An antibody Fv against an Actinomycetota glutaredoxin family protein

The surface covered by this antibody Fv, on a glutaredoxin family protein from Actinomycetota, includes a helix and neighboring loops where acidic and nonpolar side chains lie together.

Target sequence: MSAVVTLYGRPGCHLCEEALVVVQRARARVAFELVEVDIEGDDELFRRMLERIPVVTIDGRDHAELFVDEQALVSALSSAHP

Starting Fv: VH: QITLKESGPTLVKPTQTLTLTCTVSGFSSSRSLLHWIRQPPGKALEWLGVIAGRGATFYNAAFMSRLTITKDNSKNQVVLTMNNMDPVDTATYYCARDRKDRLNFDYWGQGTLVTVSS VL: DIQMTQSPSSLSASVGDRVTITCKASQDISDYLAWYQQKPGKAPKLLIYDATSRYTGVPDRFSGSGYGTDFTFTISSLQPEDIATYFCQQSYLFPLTFGQGTKLEIK

Backbone model:
């Protein structure tokens, strides 16, 4: 059973694009399901997330926003399933 | 008129802590990413770190053990603190504004040369 | 870390010449590449962003091209005020990194 990592972002968000690269690099090191969510697809989500993106959650819990650190993500995922 | 200005000491002794202040005008520091970047004499620029408008930070791993970036939006100021200075840290230090969160820099301060020597 | 390598390190040219500078990234950085001009004793100025886009107020003699790992900066007709060091910067991944620069002089 793999963890689910969700990346919230929108088209044209450079920090979101950088975050995706980092998350994919982490995925090469630790197995997890990646779900990408475009916040423009839901008005309530857009209002809640616009000033926070990129947001990364692990199994629905907030992990990071704006700046995503590869090693921190790998460590959090490794700790979740020793 | 958008301006950034670095201020602080120009001479620091080895092992001392450097504190530099960037004062900005003509834009809201609460809505902008601000970066610290340094340039050793005759060498390439080195990116040190970034602070977001609401205070989140990210540091270059090469410096993160001794680097802190903080801000006071009410004063339009961002502060660089670097511990345990060494002569190799001699450089011109710049603060710079991120262009539209694209991680490139449309406005720079004039820079301040910090010399680290006995 | 992504290493940015520029060529040449220095360049001497005449007014009116076409000047070309290259920048190579150690890995694919898409078009996340900027070019700066820095005159002695001054802060850098942004010339090109997103590899090819000219920043506001930058003369059209300055241009950029490239994608992936190989990037080119061109001054189509060198002017006396273009004496400076030019360098690239990648914005693909942290830490943000810069080329070592190309010093441009007038013959």

All structures here were modeled, and every effect on binding is a prediction rather than a measurement. Binder residues are marked HC (heavy chain) or LC (light chain), and unmarked residues belong to the target. Numbering is sequential along each chain.

In the starting design, the first baseline, HC V50, HC A52, HC A56, HC F58 and LC F94 clustered around target F67. CDR-H3 and LC Y32 met H14, while CDR-L3 lay along the helix at E18 and V21.

The first mutant, HC A56M/R102S with LC F94T, was strongly disfavored by the calculation. HC A56 and LC F94 had flanked F67, and HC R102 had hydrogen-bonded to the G12 backbone. No reliable pose emerged to show which change mattered.

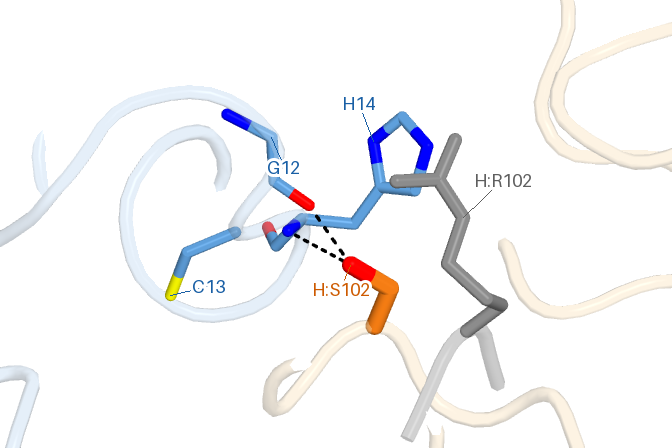
HC R102S beside target G12, C13 and H14, with the old side chain gray, the new one orange and target residues blue. Each close-up shows one of several predicted models, with close polar atoms joined by dashes; the text goes by what most predictions agree on, which may be fewer bonds.

HC L103M with LC Y32R was predicted to weaken binding greatly. The leucine, in CDR-H3, had rested against H14 and L15, and the tyrosine, in CDR-L1, had touched H14 and hydrogen-bonded to E17. The mutant could not be placed with confidence, leaving its contacts unknown.

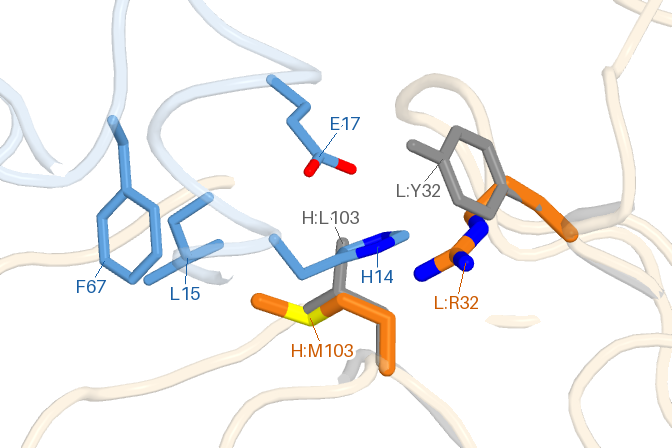
HC L103M and LC Y32R laid onto the earlier pose, with target H14, L15, E17 and F67.

The calculation favored HC S30P/A52G, which became the baseline. HC position 30, in CDR-H1, made no lasting contact before or after. In CDR-H2, the alanine had pressed on F67, whereas the glycine only grazed L66 and F67. HC R102 lost its bond to G12, but HC L33 now reached F67, and HC R54 met R52 and E65. Removing a methyl group may have let the surrounding loops settle closer, although the proline could also have contributed.

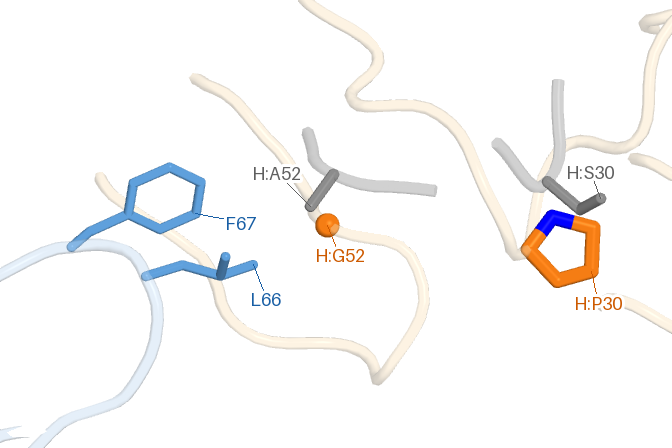
HC S30P/A52G with target L66 and F67.

HC D98S/K100R with LC Y32R was predicted to strengthen binding and was carried forward. HC position 98 stayed out of contact. Where HC K100 had made no stable contact, HC R100 lay against L15, E51 and L66 and hydrogen-bonded to the backbone of L50, E51 and I53, while its own backbone paired with that of H14 and L15. Arginine's flat guanidinium group can donate to several carbonyls at once, which plausibly suited this site.

LC R32, meanwhile, formed a salt bridge with E17 and a hydrogen bond with H14. HC R31 paired with E51, LC F94 reached L15, and the HC D101 backbone bonded to H14, which lost its contacts with HC R102, HC L103 and LC S91. No single mutation could be credited, particularly as LC Y32R had also appeared in a disfavored mutant.

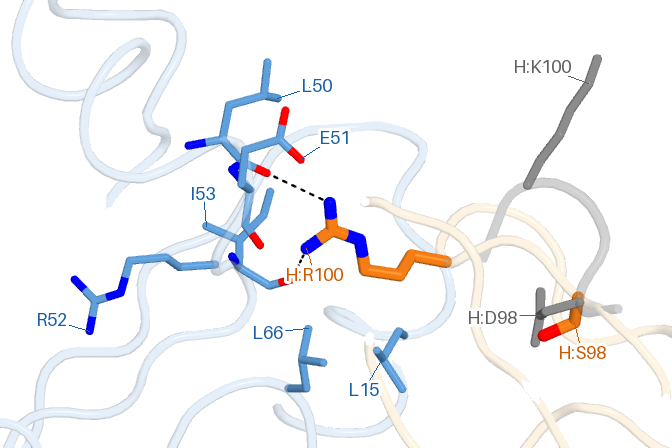
HC D98S/K100R, with the old binder laid onto the new pose, among target L15, L50, E51, I53 and L66.

HC R31G with LC R32Y/F94L was heavily disfavored. The salt bridges to E51 and E17 disappeared, although the tyrosine still hydrogen-bonded to H14 and E17. In CDR-L3, leucine kept the phenylalanine's contacts with E18 and F67 but missed L15. Backbone bonds from HC R100 to L15 and from HC D101 to H14 also went, so the cost may have been spread across the interface.

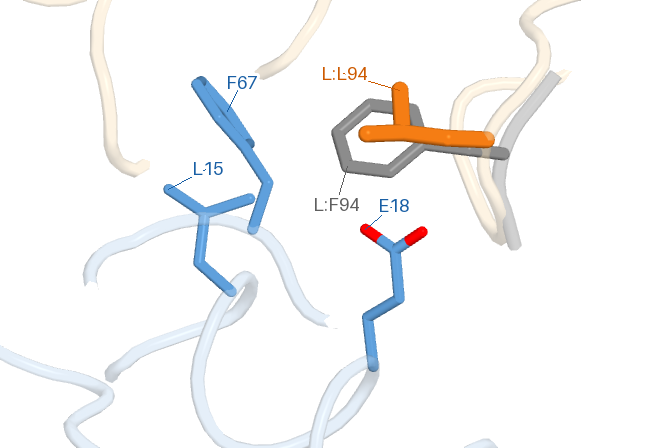
LC F94L with target L15, E18 and F67.

Much weaker binding was predicted for HC F58A/R100G with LC R32Y. The pose shifted, and HC A58 touched R25 where the CDR-H2 phenylalanine had covered F67 and D69. Neither HC G100 nor LC Y32 held on to the target. Stripping away large side chains probably removed support for the earlier orientation.

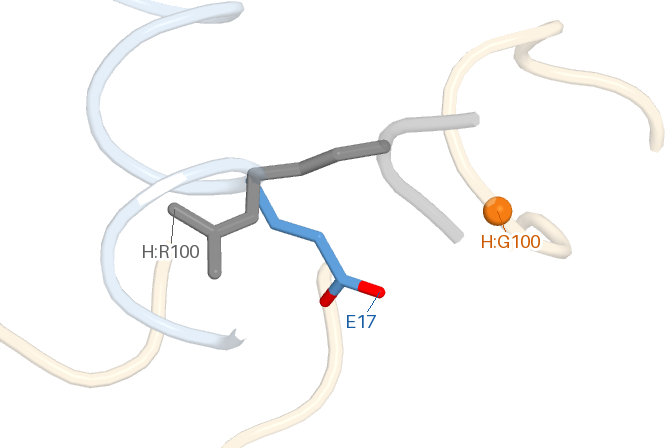
HC R100G and target E17, with the old binder laid onto the new pose.

The calculation strongly disfavored HC L33V with LC L93I/F94N. The original residues had provided nonpolar contact with L15, E18, V21 and F67. The mutant had no dependable pose, but a shorter valine and a polar asparagine may have made poor partners for the F67 ring.

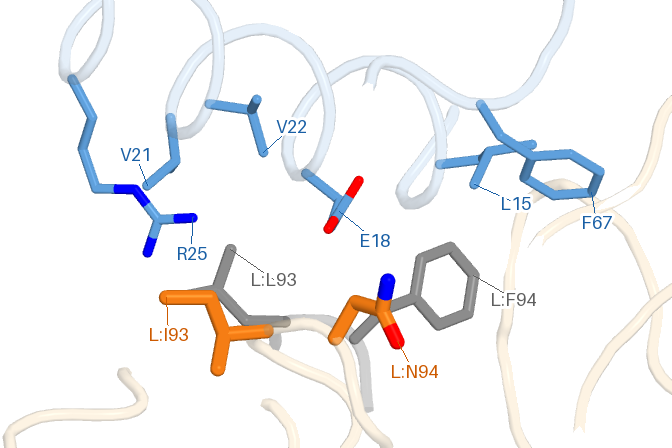
LC L93I/F94N laid onto the earlier pose, with target L15, E18, V21 and F67.

For HC F58R with LC R32Y/F94L, predicted binding fell sharply. HC R58 kept contact with F67 and added a salt bridge to E18 and a hydrogen bond to the V68 backbone. However, the LC mutations gave up the E17 salt bridge and the L15 contact, while HC L33 left F67 and HC R100 lost its bond to L50. The new polar contacts apparently did not compensate.

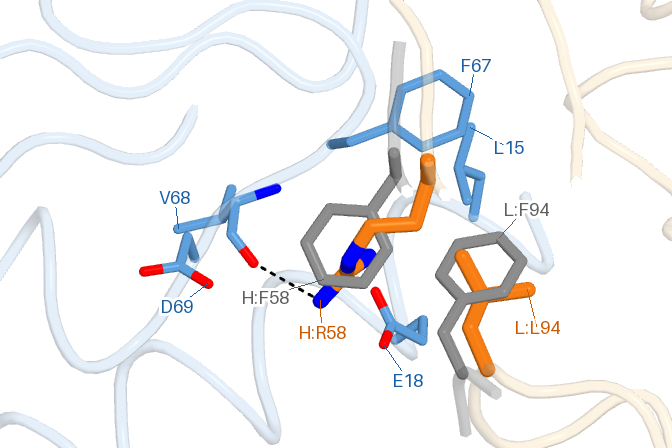
HC F58R and LC F94L with target L15, E18, F67, V68 and D69.

HC V50G with LC R32Y was disfavored by a wide margin. It removed a CDR-H2 side chain that had rested on F67, along with the charge facing E17. Either loss could have mattered, and the modeled complex was too uncertain to distinguish them.

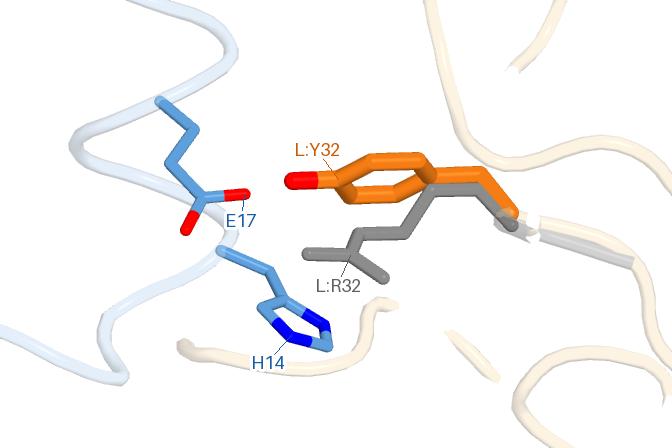
LC R32Y laid onto the earlier pose beside target H14 and E17.

HC L33I with LC D50Y was predicted to weaken binding markedly. Isoleucine met F67 as leucine had, and LC position 50, in CDR-L2, still only brushed H14. Elsewhere, HC R100 lost its bond to I53, and H14 traded HC D101 for HC L103 and LC S91. Contacts at the mutated positions did not explain so large an effect.

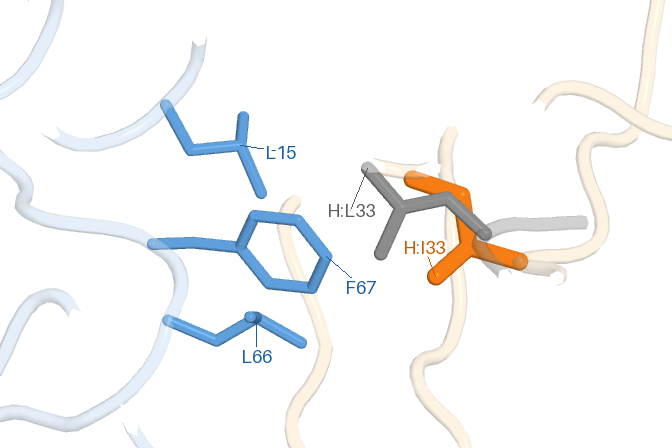
HC L33I with target L15, L66 and F67.

HC R31G/N104S with LC Y55H was favored by the calculation and became the baseline. None of the new residues made steady contact, and of the old ones only HC R31 had, through its salt bridge to E51. HC R100 also lost its bond to the E51 backbone. The contacts offered no reason for the gain, but suggested that these links to E51 were dispensable.

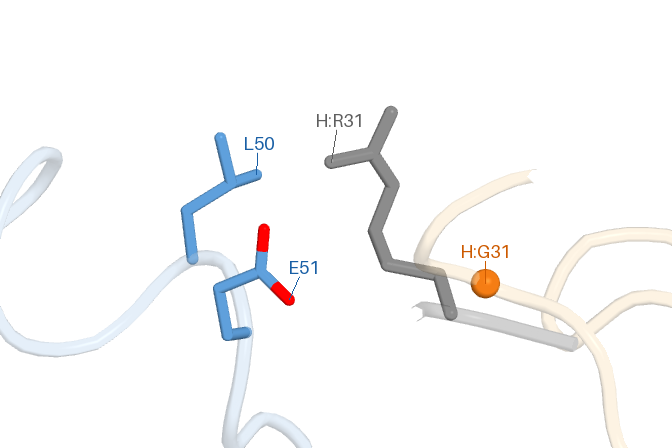
HC R31G with target L50 and E51.

A large drop in predicted binding followed HC S29D with LC R32Y. HC position 29 remained out of contact. The tyrosine still touched H14 but no longer hydrogen-bonded to it, and the E17 salt bridge became a simple hydrogen bond. HC D101 also released H14. This pointed to a benefit from arginine beside E17, although an indirect effect of the aspartate could not be excluded.

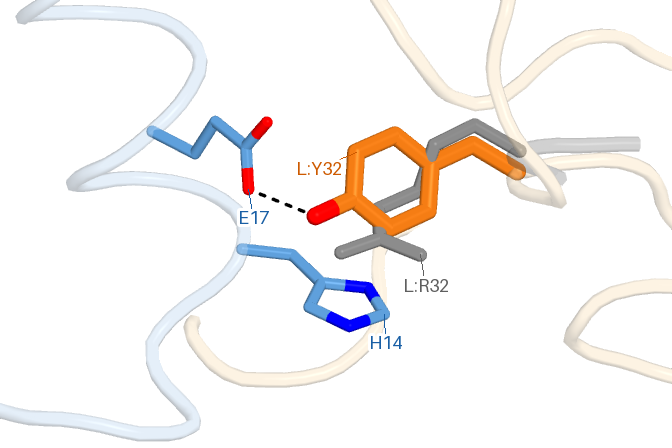
LC R32Y with target H14 and E17.

HC G52K/R102P with LC D50S was strongly disfavored. The replaced residues had only skimmed the target, HC G52 at L66 and F67 and the others at H14. Lysine may have crowded a tight spot, or proline may have distorted CDR-H3, but there was no trustworthy pose to confirm either idea.

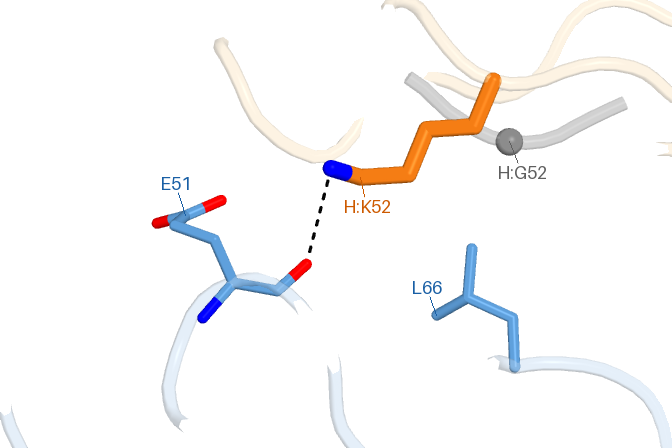
HC G52K with target E51 and L66.

The calculation heavily disfavored HC F58N with LC R32H/Y92V. The asparagine kept contact with F67 but not D69, the histidine offered E17 a hydrogen bond in place of a salt bridge, and the valine lost the tyrosine's contact with V21. Backbone bonds from CDR-H3 to H14 and from LC F94 to E18 also vanished. The smaller side chains seemed to cover the site less completely.

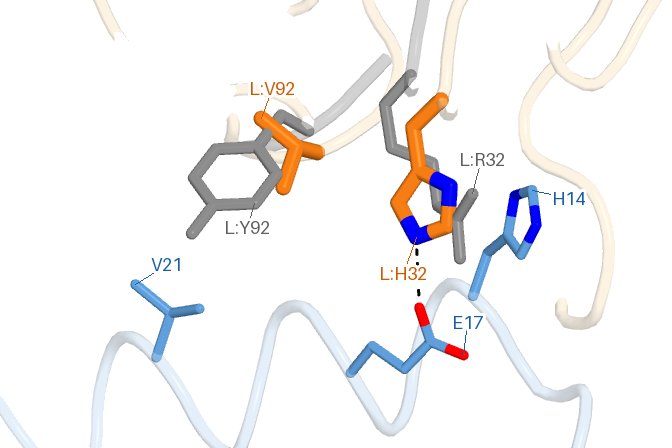
LC R32H/Y92V with target H14, E17 and V21.

HC R100G/D101L was predicted to weaken binding severely. The arginine's network disappeared and the Fv adopted a different pose, with the glycine backbone bonded to E17 and the leucine against L7, G9, C16, L20 and E36. This fresh packing appeared to be no substitute for the earlier hold on H14 and L15.

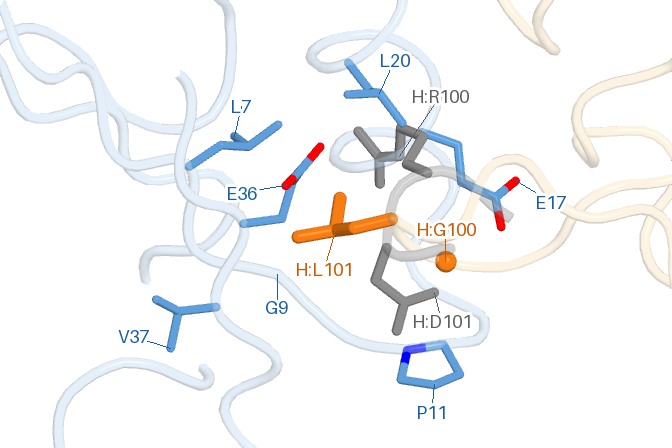
HC R100G/D101L, with the old binder laid onto the new pose, near target L7, G9, E17, L20 and E36.

HC R100I/L103V with LC L93Q was also greatly disfavored. Isoleucine still touched E51 and L66, but its hydrocarbon side chain could not hydrogen-bond to the L50 and I53 backbone. The valine kept L15 and gained H14, while the glutamine kept E18 and lost V21. Nonpolar bulk at HC position 100 seemed insufficient, though that mutation was not tested alone.

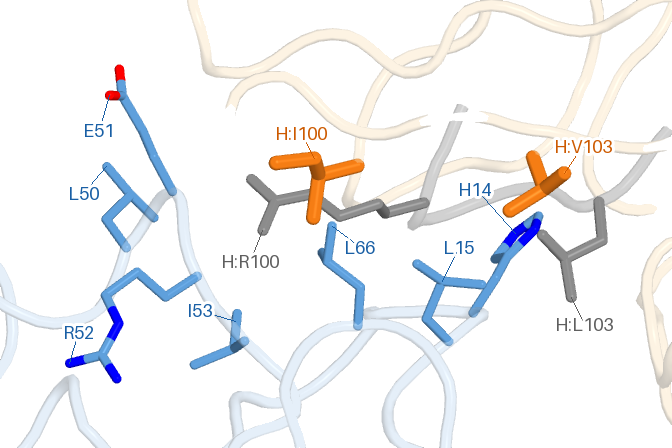
HC R100I/L103V with target H14, L15, L50, E51, I53 and L66.

With HC T57I/R100Y, predicted binding was far weaker. HC position 57 only grazed F67 with either side chain. The pose shifted, and the tyrosine kept the backbone bond to L15 but lay against R10, C13 and I53, hydrogen-bonding to R10. Its hydroxyl presumably could not replace the guanidinium's bonds to the L50 and I53 backbone.

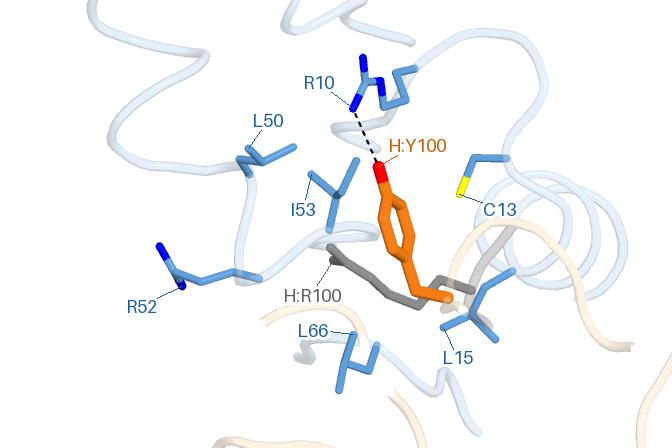
HC R100Y with target R10, C13, L15, L50 and I53.

The best design overall therefore carried HC S30P/R31G/A52G/D98S/K100R/N104S and LC Y32R/Y55H. The calculation favored it greatly over the start, and its interface was modeled with confidence.

Final Fv: VH: QITLKESGPTLVKPTQTLTLTCTVSGFSSPGSLLHWIRQPPGKALEWLGVIGGRGATFYNAAFMSRLTITKDNSKNQVVLTMNNMDPVDTATYYCARSRRDRLSFDYWGQGTLVTVSS VL: DIQMTQSPSSLSASVGDRVTITCKASQDISDRLAWYQQKPGKAPKLLIYDATSRHTGVPDRFSGSGYGTDFTFTISSLQPEDIATYFCQQSYLFPLTFGQGTKLEIK

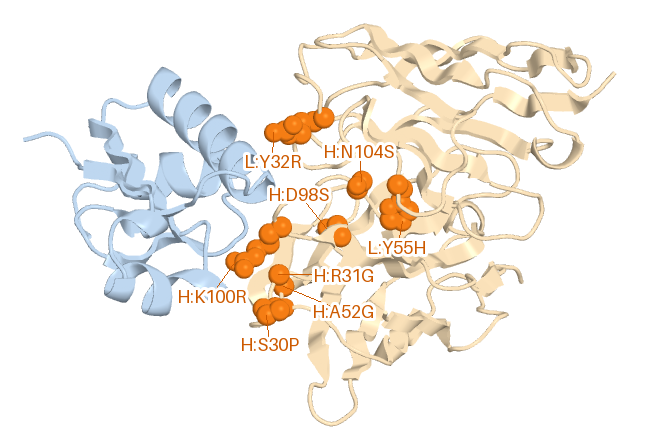
The final complex, with the target pale blue, the binder pale orange and side chains that differ from the start as orange spheres.

Against this target, the predictions favored arginine at HC position 100, lying against L15 and L66 and bonding to the backbone of L50 and I53, with the CDR-H3 backbone holding H14 and L15. Alongside it, they favored arginine at LC position 32 to engage H14 and E17. Once both were present, every mutant that replaced either was strongly disfavored, always with other mutations in tow.

They also favored a nonpolar enclosure for F67, built from HC L33, HC V50, HC A56 and the rings of HC F58 and LC F94, with a small residue at HC position 52. LC Y92 and LC L93 covered V21, and HC R54 formed a salt bridge with E65, despite lying near the like charge of R52. The changes to avoid, as far as combined mutations could show, were smaller or more polar side chains at the positions enclosing F67 and V21, and trades of the arginines' hydrogen bonds for packing alone.